Q: The target is a DUF433 domain-containing protein from Planctomycetia, with this sequence: MPTKTETQYHHLEPRPGSNYRQLFLKGRRIRAAVVDEAIHGPDPFTPEEFASEYQVPLEAVREALEYVAQNRPLIEQERDHEAARLRARGLGGPTQG

The starting nanobody, numbered sequentially along its chain, is: QVQLQESGGGLVQPGGSLRLSCTASESIFRIYIMGWYRQISGKERELVARIESEESDGDYSDSVKGRFTITRDNTKNTVYLQMNSLKRGDTAVYYCNALARLSGGLRRIWGQGTQVTVSS

Modelled complex:
């Protein structure tokens, strides 16, 4: 079966010019990976709680979770790039933060 | 340990103004969303205003739209809530909230709350 693409998601969209190639919640600056981490992380939301809290359709949350599951290599790669970027900031010394 | 520090609450007359501030600690690596919620006595906590990390405009509940303005200082990890034309029904504990990445991962972070009382 072909993997779903960004054109098959009603509630996700790309953000050209961002540091991330993954899809975002449509109309928000929240990456699909952030939705997945919020639900599966150490302080989890339910999907309903996330949708209510951030005023997006519940289907948008479900699309984000499906998208992450089907694009895990990209999601992990971008997580690793973000972590490296943050470490580089910390290596700039005490006065630069 | 406290990760969000609120200030600016107090007592004000109807029609008056207050400005709330919320500053995230340096241990927070990235903030995706910051906002203000309030809990009116006897009611559930409700959204007041929210701003996403790269937005210039916020989202507002209908009850405060046109009266309250959320702004963000990207250089200080700080959000402000300018509250104008305050009404007695705005009396509540106001909580800062963030969806943010810390060293231990992505967290929902709440402030301890600041009391706003609108009374003559």
């Amino acid at each position: 079966m072909p993997t779903k693409t960004e054109t098959q998601y009603h509630h996700l969209e790309p953000r050209p010019g961002s540091n991330y190639r993954q899809l975002f919640l449509k109309g928000r600056r929240i990456r699909a990976a952030v939705v997945d981490e919020a639900i599966h992380g150490p302080d989890p939301f339910t999907p309903e709680e996330f949708a209510s809290e951030y005023q997006v359709p519940l289907e948008a949350v479900r699309e984000a979770l499906e998208y992450v599951a089907q694009n895990r290599p990209l999601i992990e790669q971008e997580r690793d790039h973000e972590a490296a970027r943050l470490r580089a900031r910390g290596l700039g010394g005490p006065t630069q933060g | 340990q406290v990760q969000l520090q609120e200030s600016g609450g107090g007592l004000v007359q109807p029609g008056g103004s207050l400005r709330l501030s919320c500053t995230a600690s340096e241990s927070i690596f990235r903030i995706y969303i910051m906002g203000w919620y309030r809990q009116i006595s006897g009611k559930e906590r409700e959204l007041v205003a929210r701003i996403e990390s790269e937005e210039s405009d916020g989202d507002y509940s209908d009850s405060v739209k046109g009266r309250f303005t959320i702004t963000r200082d990207n250089t200080k990890n700080t959000v402000y809530l300018q509250m104008n034309s305050l009404k007695r029904g705005d009396t509540a504990v106001y909580y800062c909230n963030a969806l943010a990445r810390l060293s231990g991962g992505l967290r929902r972070i709440w402030g301890q709350g600041t009391q706003v009382t609108v009374s003559s």

A: All structures and binding changes here are computed predictions, not experimental observations.

Q: What does mutating the nanobody's leucine 99 to isoleucine do?

A: It is predicted to be deleterious. Leu99, in CDR3, rests against the target's Phe45. Isoleucine branches nearer the backbone and may fit less well, but the variant has no reliable pose to inspect.

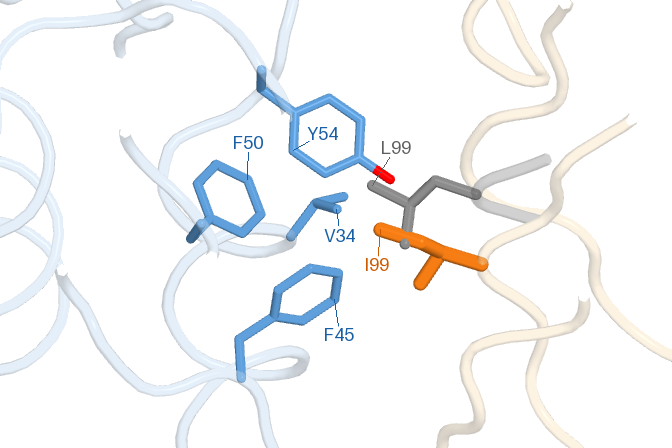
Leucine 99 to isoleucine, with the old side chain gray, the new one orange, and target residues including Phe45 blue. Here and below, any dashes link polar atoms that lie close in one sampled model; the description keeps to bonds found in a majority of the models.

Q: And arginine 108 to methionine?

A: Predicted binding is reduced. This CDR3 arginine lies against the target's Phe45 and forms a salt bridge with its Glu49. Methionine cannot make that bridge, though an uncertain pose leaves the cause open.

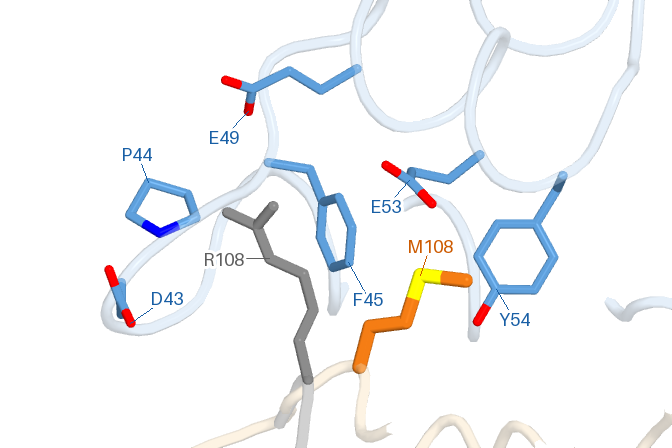
Arginine 108 to methionine, near target Phe45 and Glu49.

Q: How about leucine 99 to valine?

A: Predicted binding is weaker. Valine is shorter and might not reach the target's Phe45, but again the model cannot place the nanobody with confidence.

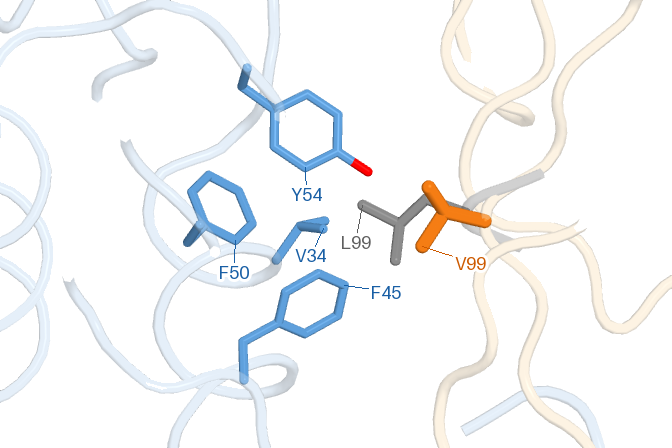
Leucine 99 to valine, near target Phe45 and Phe50.

Q: What if leucine 99 to isoleucine is paired with arginine 108 to lysine?

A: The pair is predicted to be severely damaging. Both original residues touch the target's Phe45. The drop exceeds that for isoleucine alone, suggesting that lysine adds a cost despite keeping the charge. No dependable pose shows why.

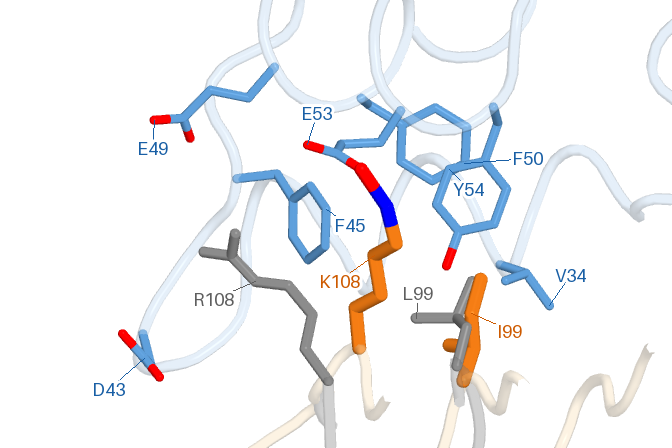
Leucine 99 to isoleucine and arginine 108 to lysine, near target Phe45 and Glu49.

Q: And leucine 106 to asparagine with arginine 108 to phenylalanine?

A: Together they are predicted to diminish binding. CDR3 gives up a leucine lying against the target's Glu37 and Ala38, along with Arg108's charge. The pose is uncertain and the two effects cannot be separated, so the starting design remains the reference.

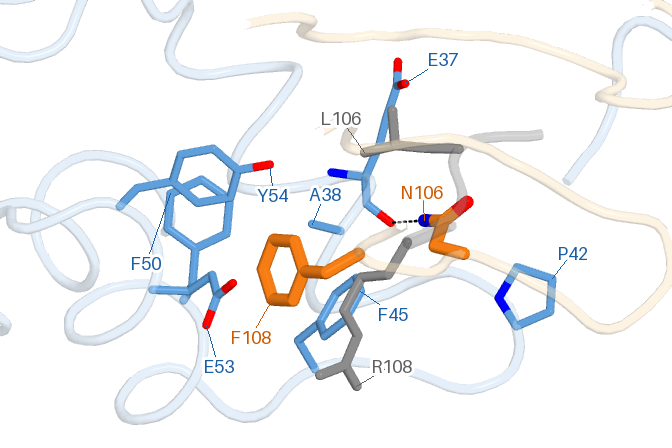
Leucine 106 to asparagine and arginine 108 to phenylalanine, near target Glu37, Ala38 and Phe45.

Q: What happens with arginine 50 to methionine?

A: Predicted binding is improved, and this variant becomes the reference. Arg50, in CDR2, touches the target's Tyr54 but sits close to its positively charged Arg28. Methionine keeps the Tyr54 contact and also packs against Arg28 and Ile30, probably replacing repulsion with nonpolar contact.

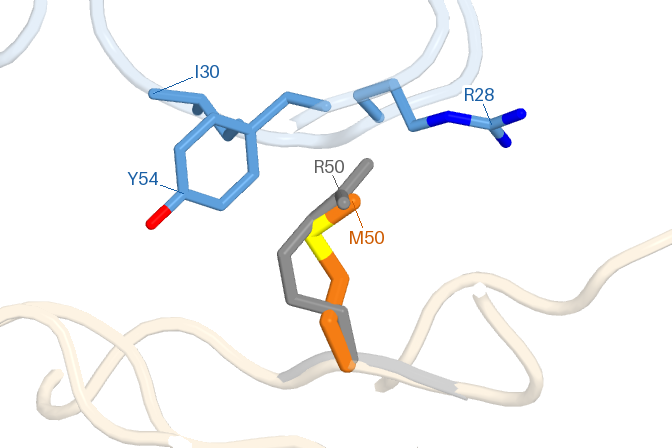
Arginine 50 to methionine, with the old binder overlaid on the new pose, near target Arg28, Ile30 and Tyr54.

Q: And methionine 50 to isoleucine?

A: That is predicted to be neutral. Isoleucine loses contact with the target's Arg28 but retains Ile30 and Tyr54, suggesting that being uncharged and hydrophobic matters more than exact shape. Methionine stays.

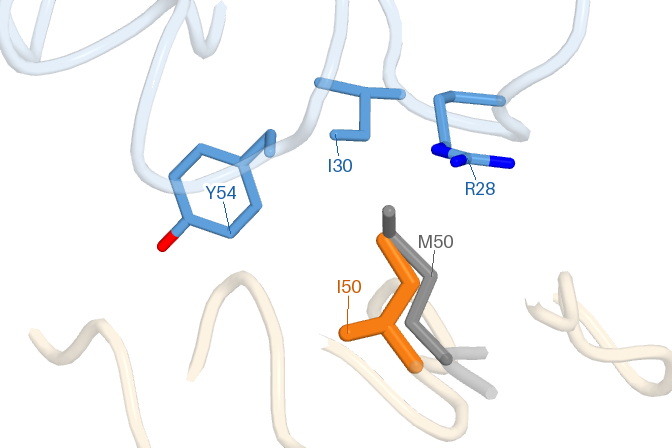
Methionine 50 to isoleucine, near target Arg28, Ile30 and Tyr54.

Q: What about glutamate 52 to phenylalanine?

A: It is predicted to boost binding greatly. Glu52, in CDR2, forms a salt bridge with the target's Arg31. Phenylalanine instead lies against the target's Arg28 and Ile30, and the pose shifts: the nanobody's Met50 leaves those two residues, while its Glu54 backbone hydrogen-bonds to the target's Arg29. Covering this patch with a ring seems worth more than the lost bridge. This is the new reference.

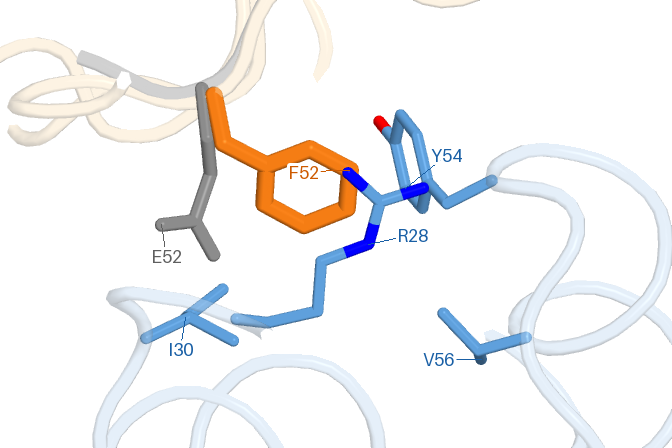
Glutamate 52 to phenylalanine, with the old binder overlaid on the new pose, near target Arg28 and Ile30.

Q: How does tyrosine 32 to phenylalanine fare with phenylalanine 52 to leucine?

A: Predicted binding is much weaker. Position 32, in CDR1, still touches the target's Val34, and position 52 still meets its Arg28 and Ile30, although the nanobody's Glu55 stops packing against Arg28. The missing hydroxyl or the missing ring could matter, but these similar contacts do not tell us which.

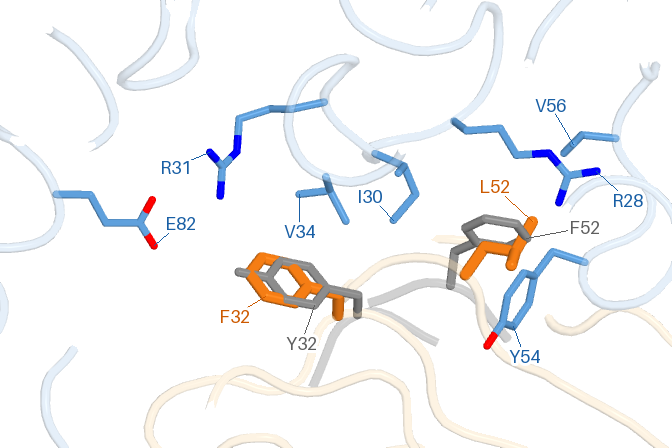
Tyrosine 32 to phenylalanine and phenylalanine 52 to leucine, near target Arg28, Ile30 and Val34.

Q: And arginine 30 to asparagine?

A: Predicted binding is essentially unchanged. This CDR1 arginine sits near the like charge of the target's Arg31, whereas asparagine hydrogen-bonds to the target's Glu82. That looks favorable but brings no clear gain, so Arg30 stays.

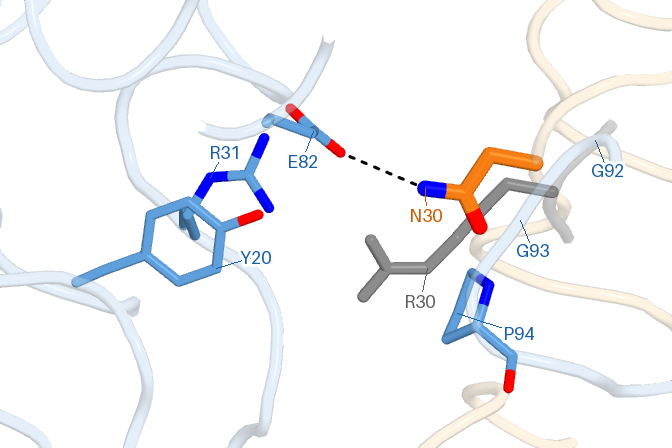
Arginine 30 to asparagine, near target Arg31 and Glu82.

Q: What does arginine 108 to histidine do?

A: It is predicted to be strongly deleterious. In the current reference, Arg108 forms a salt bridge and a backbone hydrogen bond with the target's Asp43, and bonds to its Pro44 backbone. Histidine loses these, keeps Phe45 and hydrogen-bonds to the target's Glu53. The pose also shifts, pulling the nanobody's Ile33 off the target's Ile30 and Tyr54, which may account for much of the loss.

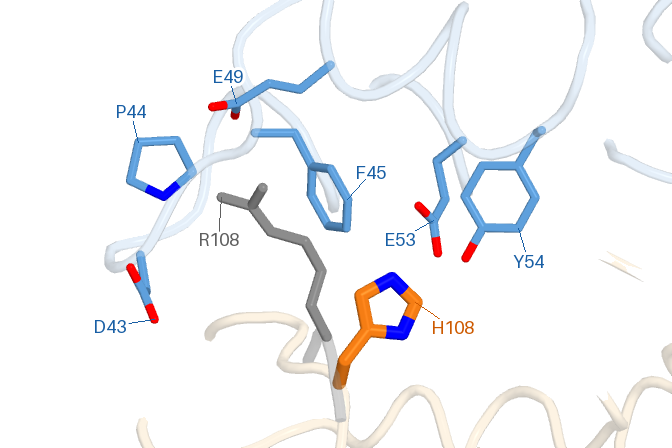
Arginine 108 to histidine, near target Asp43, Pro44, Phe45 and Glu53.

Q: And leucine 99 to tryptophan?

A: Predicted binding is reduced. Leucine now sits against the target's Phe45 and Tyr54, while tryptophan meets its Val34 and Ala38 instead. The nanobody moves, and its Ile33 again loses both contacts, suggesting that the ring is too bulky for leucine's place.

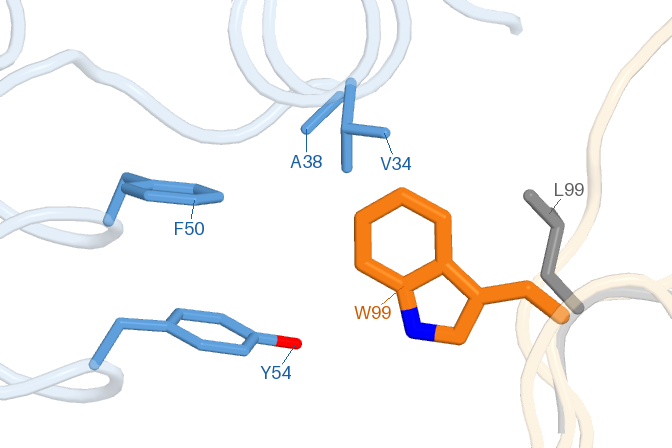
Leucine 99 to tryptophan, with the old binder overlaid on the new pose, near target Val34, Ala38 and Tyr54.

Q: What about tyrosine 32 to serine?

A: This is predicted to be highly damaging. Tyrosine covers the target's Val34, while serine makes no lasting contact. The pose shifts and the neighboring Ile33 loses the target's Ile30, so the ring probably helps seat CDR1.

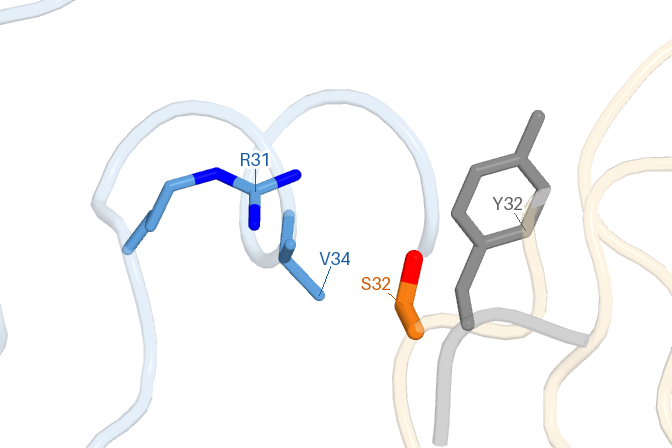
Tyrosine 32 to serine, with the old binder overlaid on the new pose, near target Arg31 and Val34.

Q: And arginine 101 to histidine?

A: It is predicted to be tolerated, without gain. Arg101, in CDR3, forms a salt bridge with the target's Glu37 but lies near its Arg31. Histidine touches and hydrogen-bonds to Glu37, so losing the bridge may be offset by shedding the repulsion. The reference keeps arginine.

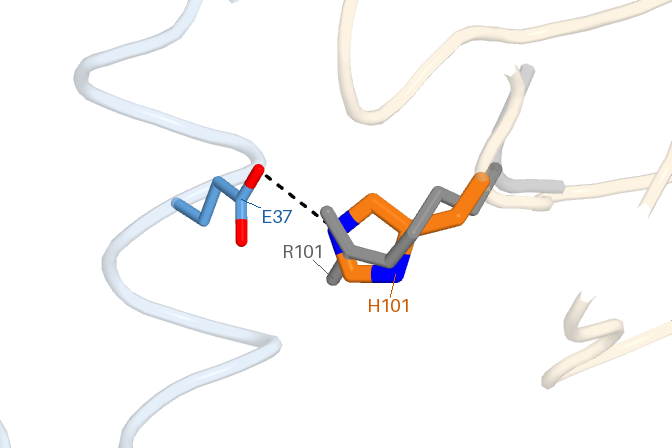
Arginine 101 to histidine, near target Glu37.

Q: How about glutamate 55 to glutamine?

A: Predicted binding is weaker. In CDR2, both side chains lie against the target's Arg28 and Arg29 and hydrogen-bond to the Arg29 backbone. Only glutamate forms a salt bridge with Arg28, which points to the negative charge as important.

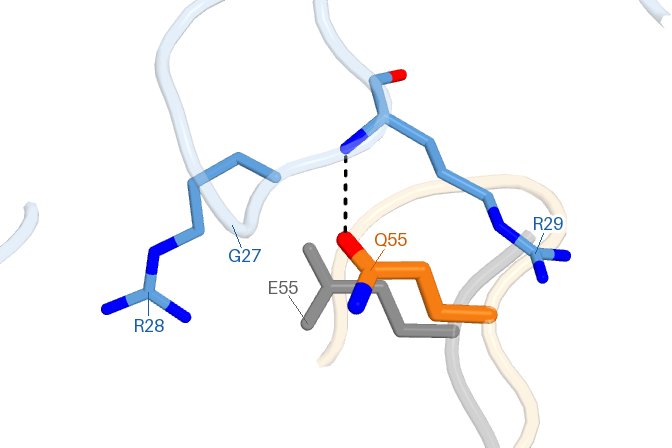
Glutamate 55 to glutamine, near target Arg28 and Arg29.

Q: What happens with arginine 108 to serine?

A: The mutation is predicted to be neutral, and is not carried forward. Serine loses the bonds to the target's Asp43 and Pro44 but still touches Phe45 and hydrogen-bonds to its Tyr54. The nanobody's Asn97, Leu99 and Leu106 also gain contacts, which may compensate. A positive charge therefore seems dispensable here.

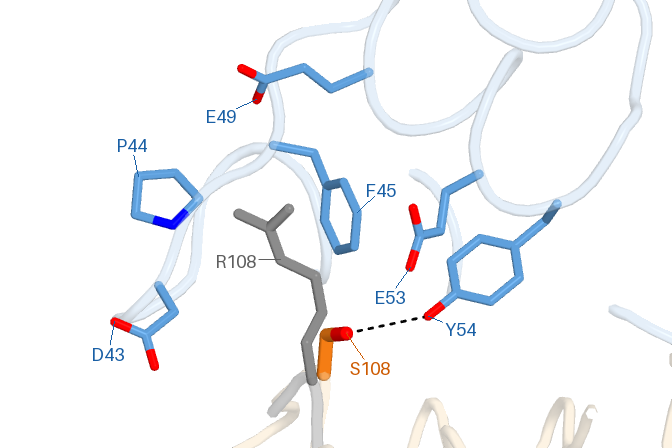
Arginine 108 to serine, near target Asp43, Phe45 and Tyr54.

Q: And arginine 108 to aspartate?

A: This one is predicted to diminish binding. Like serine, aspartate contacts the target's Phe45 and Tyr54, but it brings a negative charge close to the target's Glu53. Repulsion is the likely difference.

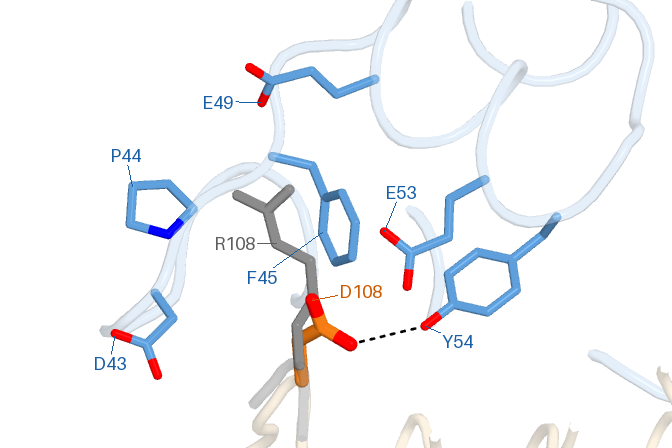
Aspartate replacing arginine 108, near target Phe45, Glu53 and Tyr54.

Q: What about phenylalanine 29 to tyrosine with arginine 107 to tyrosine?

A: The pair is predicted to be beneficial and becomes the reference. In CDR1, Phe29 has no steady contact, and Tyr29 only grazes the target's Leu86. In CDR3, Arg107 just brushes the target's Asp43, whereas Tyr107 lies against both Pro42 and Asp43. That added packing could help, but neither mutation is assessed alone.

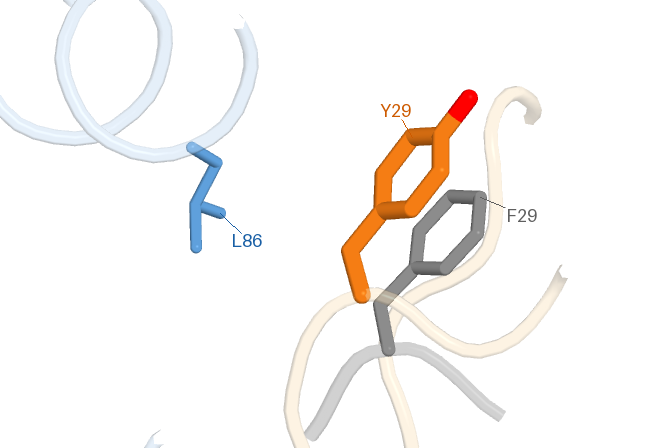
Phenylalanine 29 to tyrosine, near target Leu86.

Q: Which design is best overall?

A: That variant, with far stronger predicted binding than the start and a confidently modelled interface. It carries phenylalanine 29 to tyrosine, arginine 50 to methionine, glutamate 52 to phenylalanine and arginine 107 to tyrosine.

Its sequence is: QVQLQESGGGLVQPGGSLRLSCTASESIYRIYIMGWYRQISGKERELVAMIFSEESDGDYSDSVKGRFTITRDNTKNTVYLQMNSLKRGDTAVYYCNALARLSGGLYRIWGQGTQVTVSS

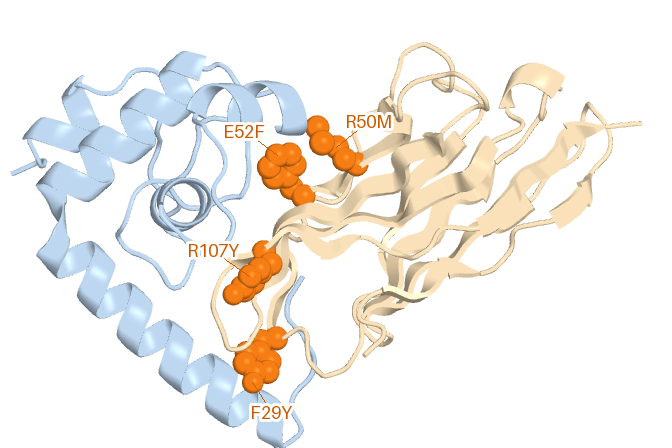
The final complex, with the target pale blue, the nanobody pale orange, and side chains differing from the start as orange spheres.

Q: What does this target want from a binder?

A: Around the target's Arg28, Ile30 and Tyr54, the predictions favor hydrophobic side chains on the nanobody: methionine or isoleucine at 50 and phenylalanine at 52, backed by a negative charge at 55. They also favor tyrosine at 32 over the target's Val34, leucine at 99 against its Phe45 and Tyr54, and, as a pair, tyrosines at 29 and 107.

Nanobody positions 30 and 101 accept the uncharged polar replacements tried, while 108 does best with arginine or serine. The predictions argue against a positive charge at 50, a negative one or histidine at 108, a small side chain at 32, and beta-branched or very bulky residues at 99.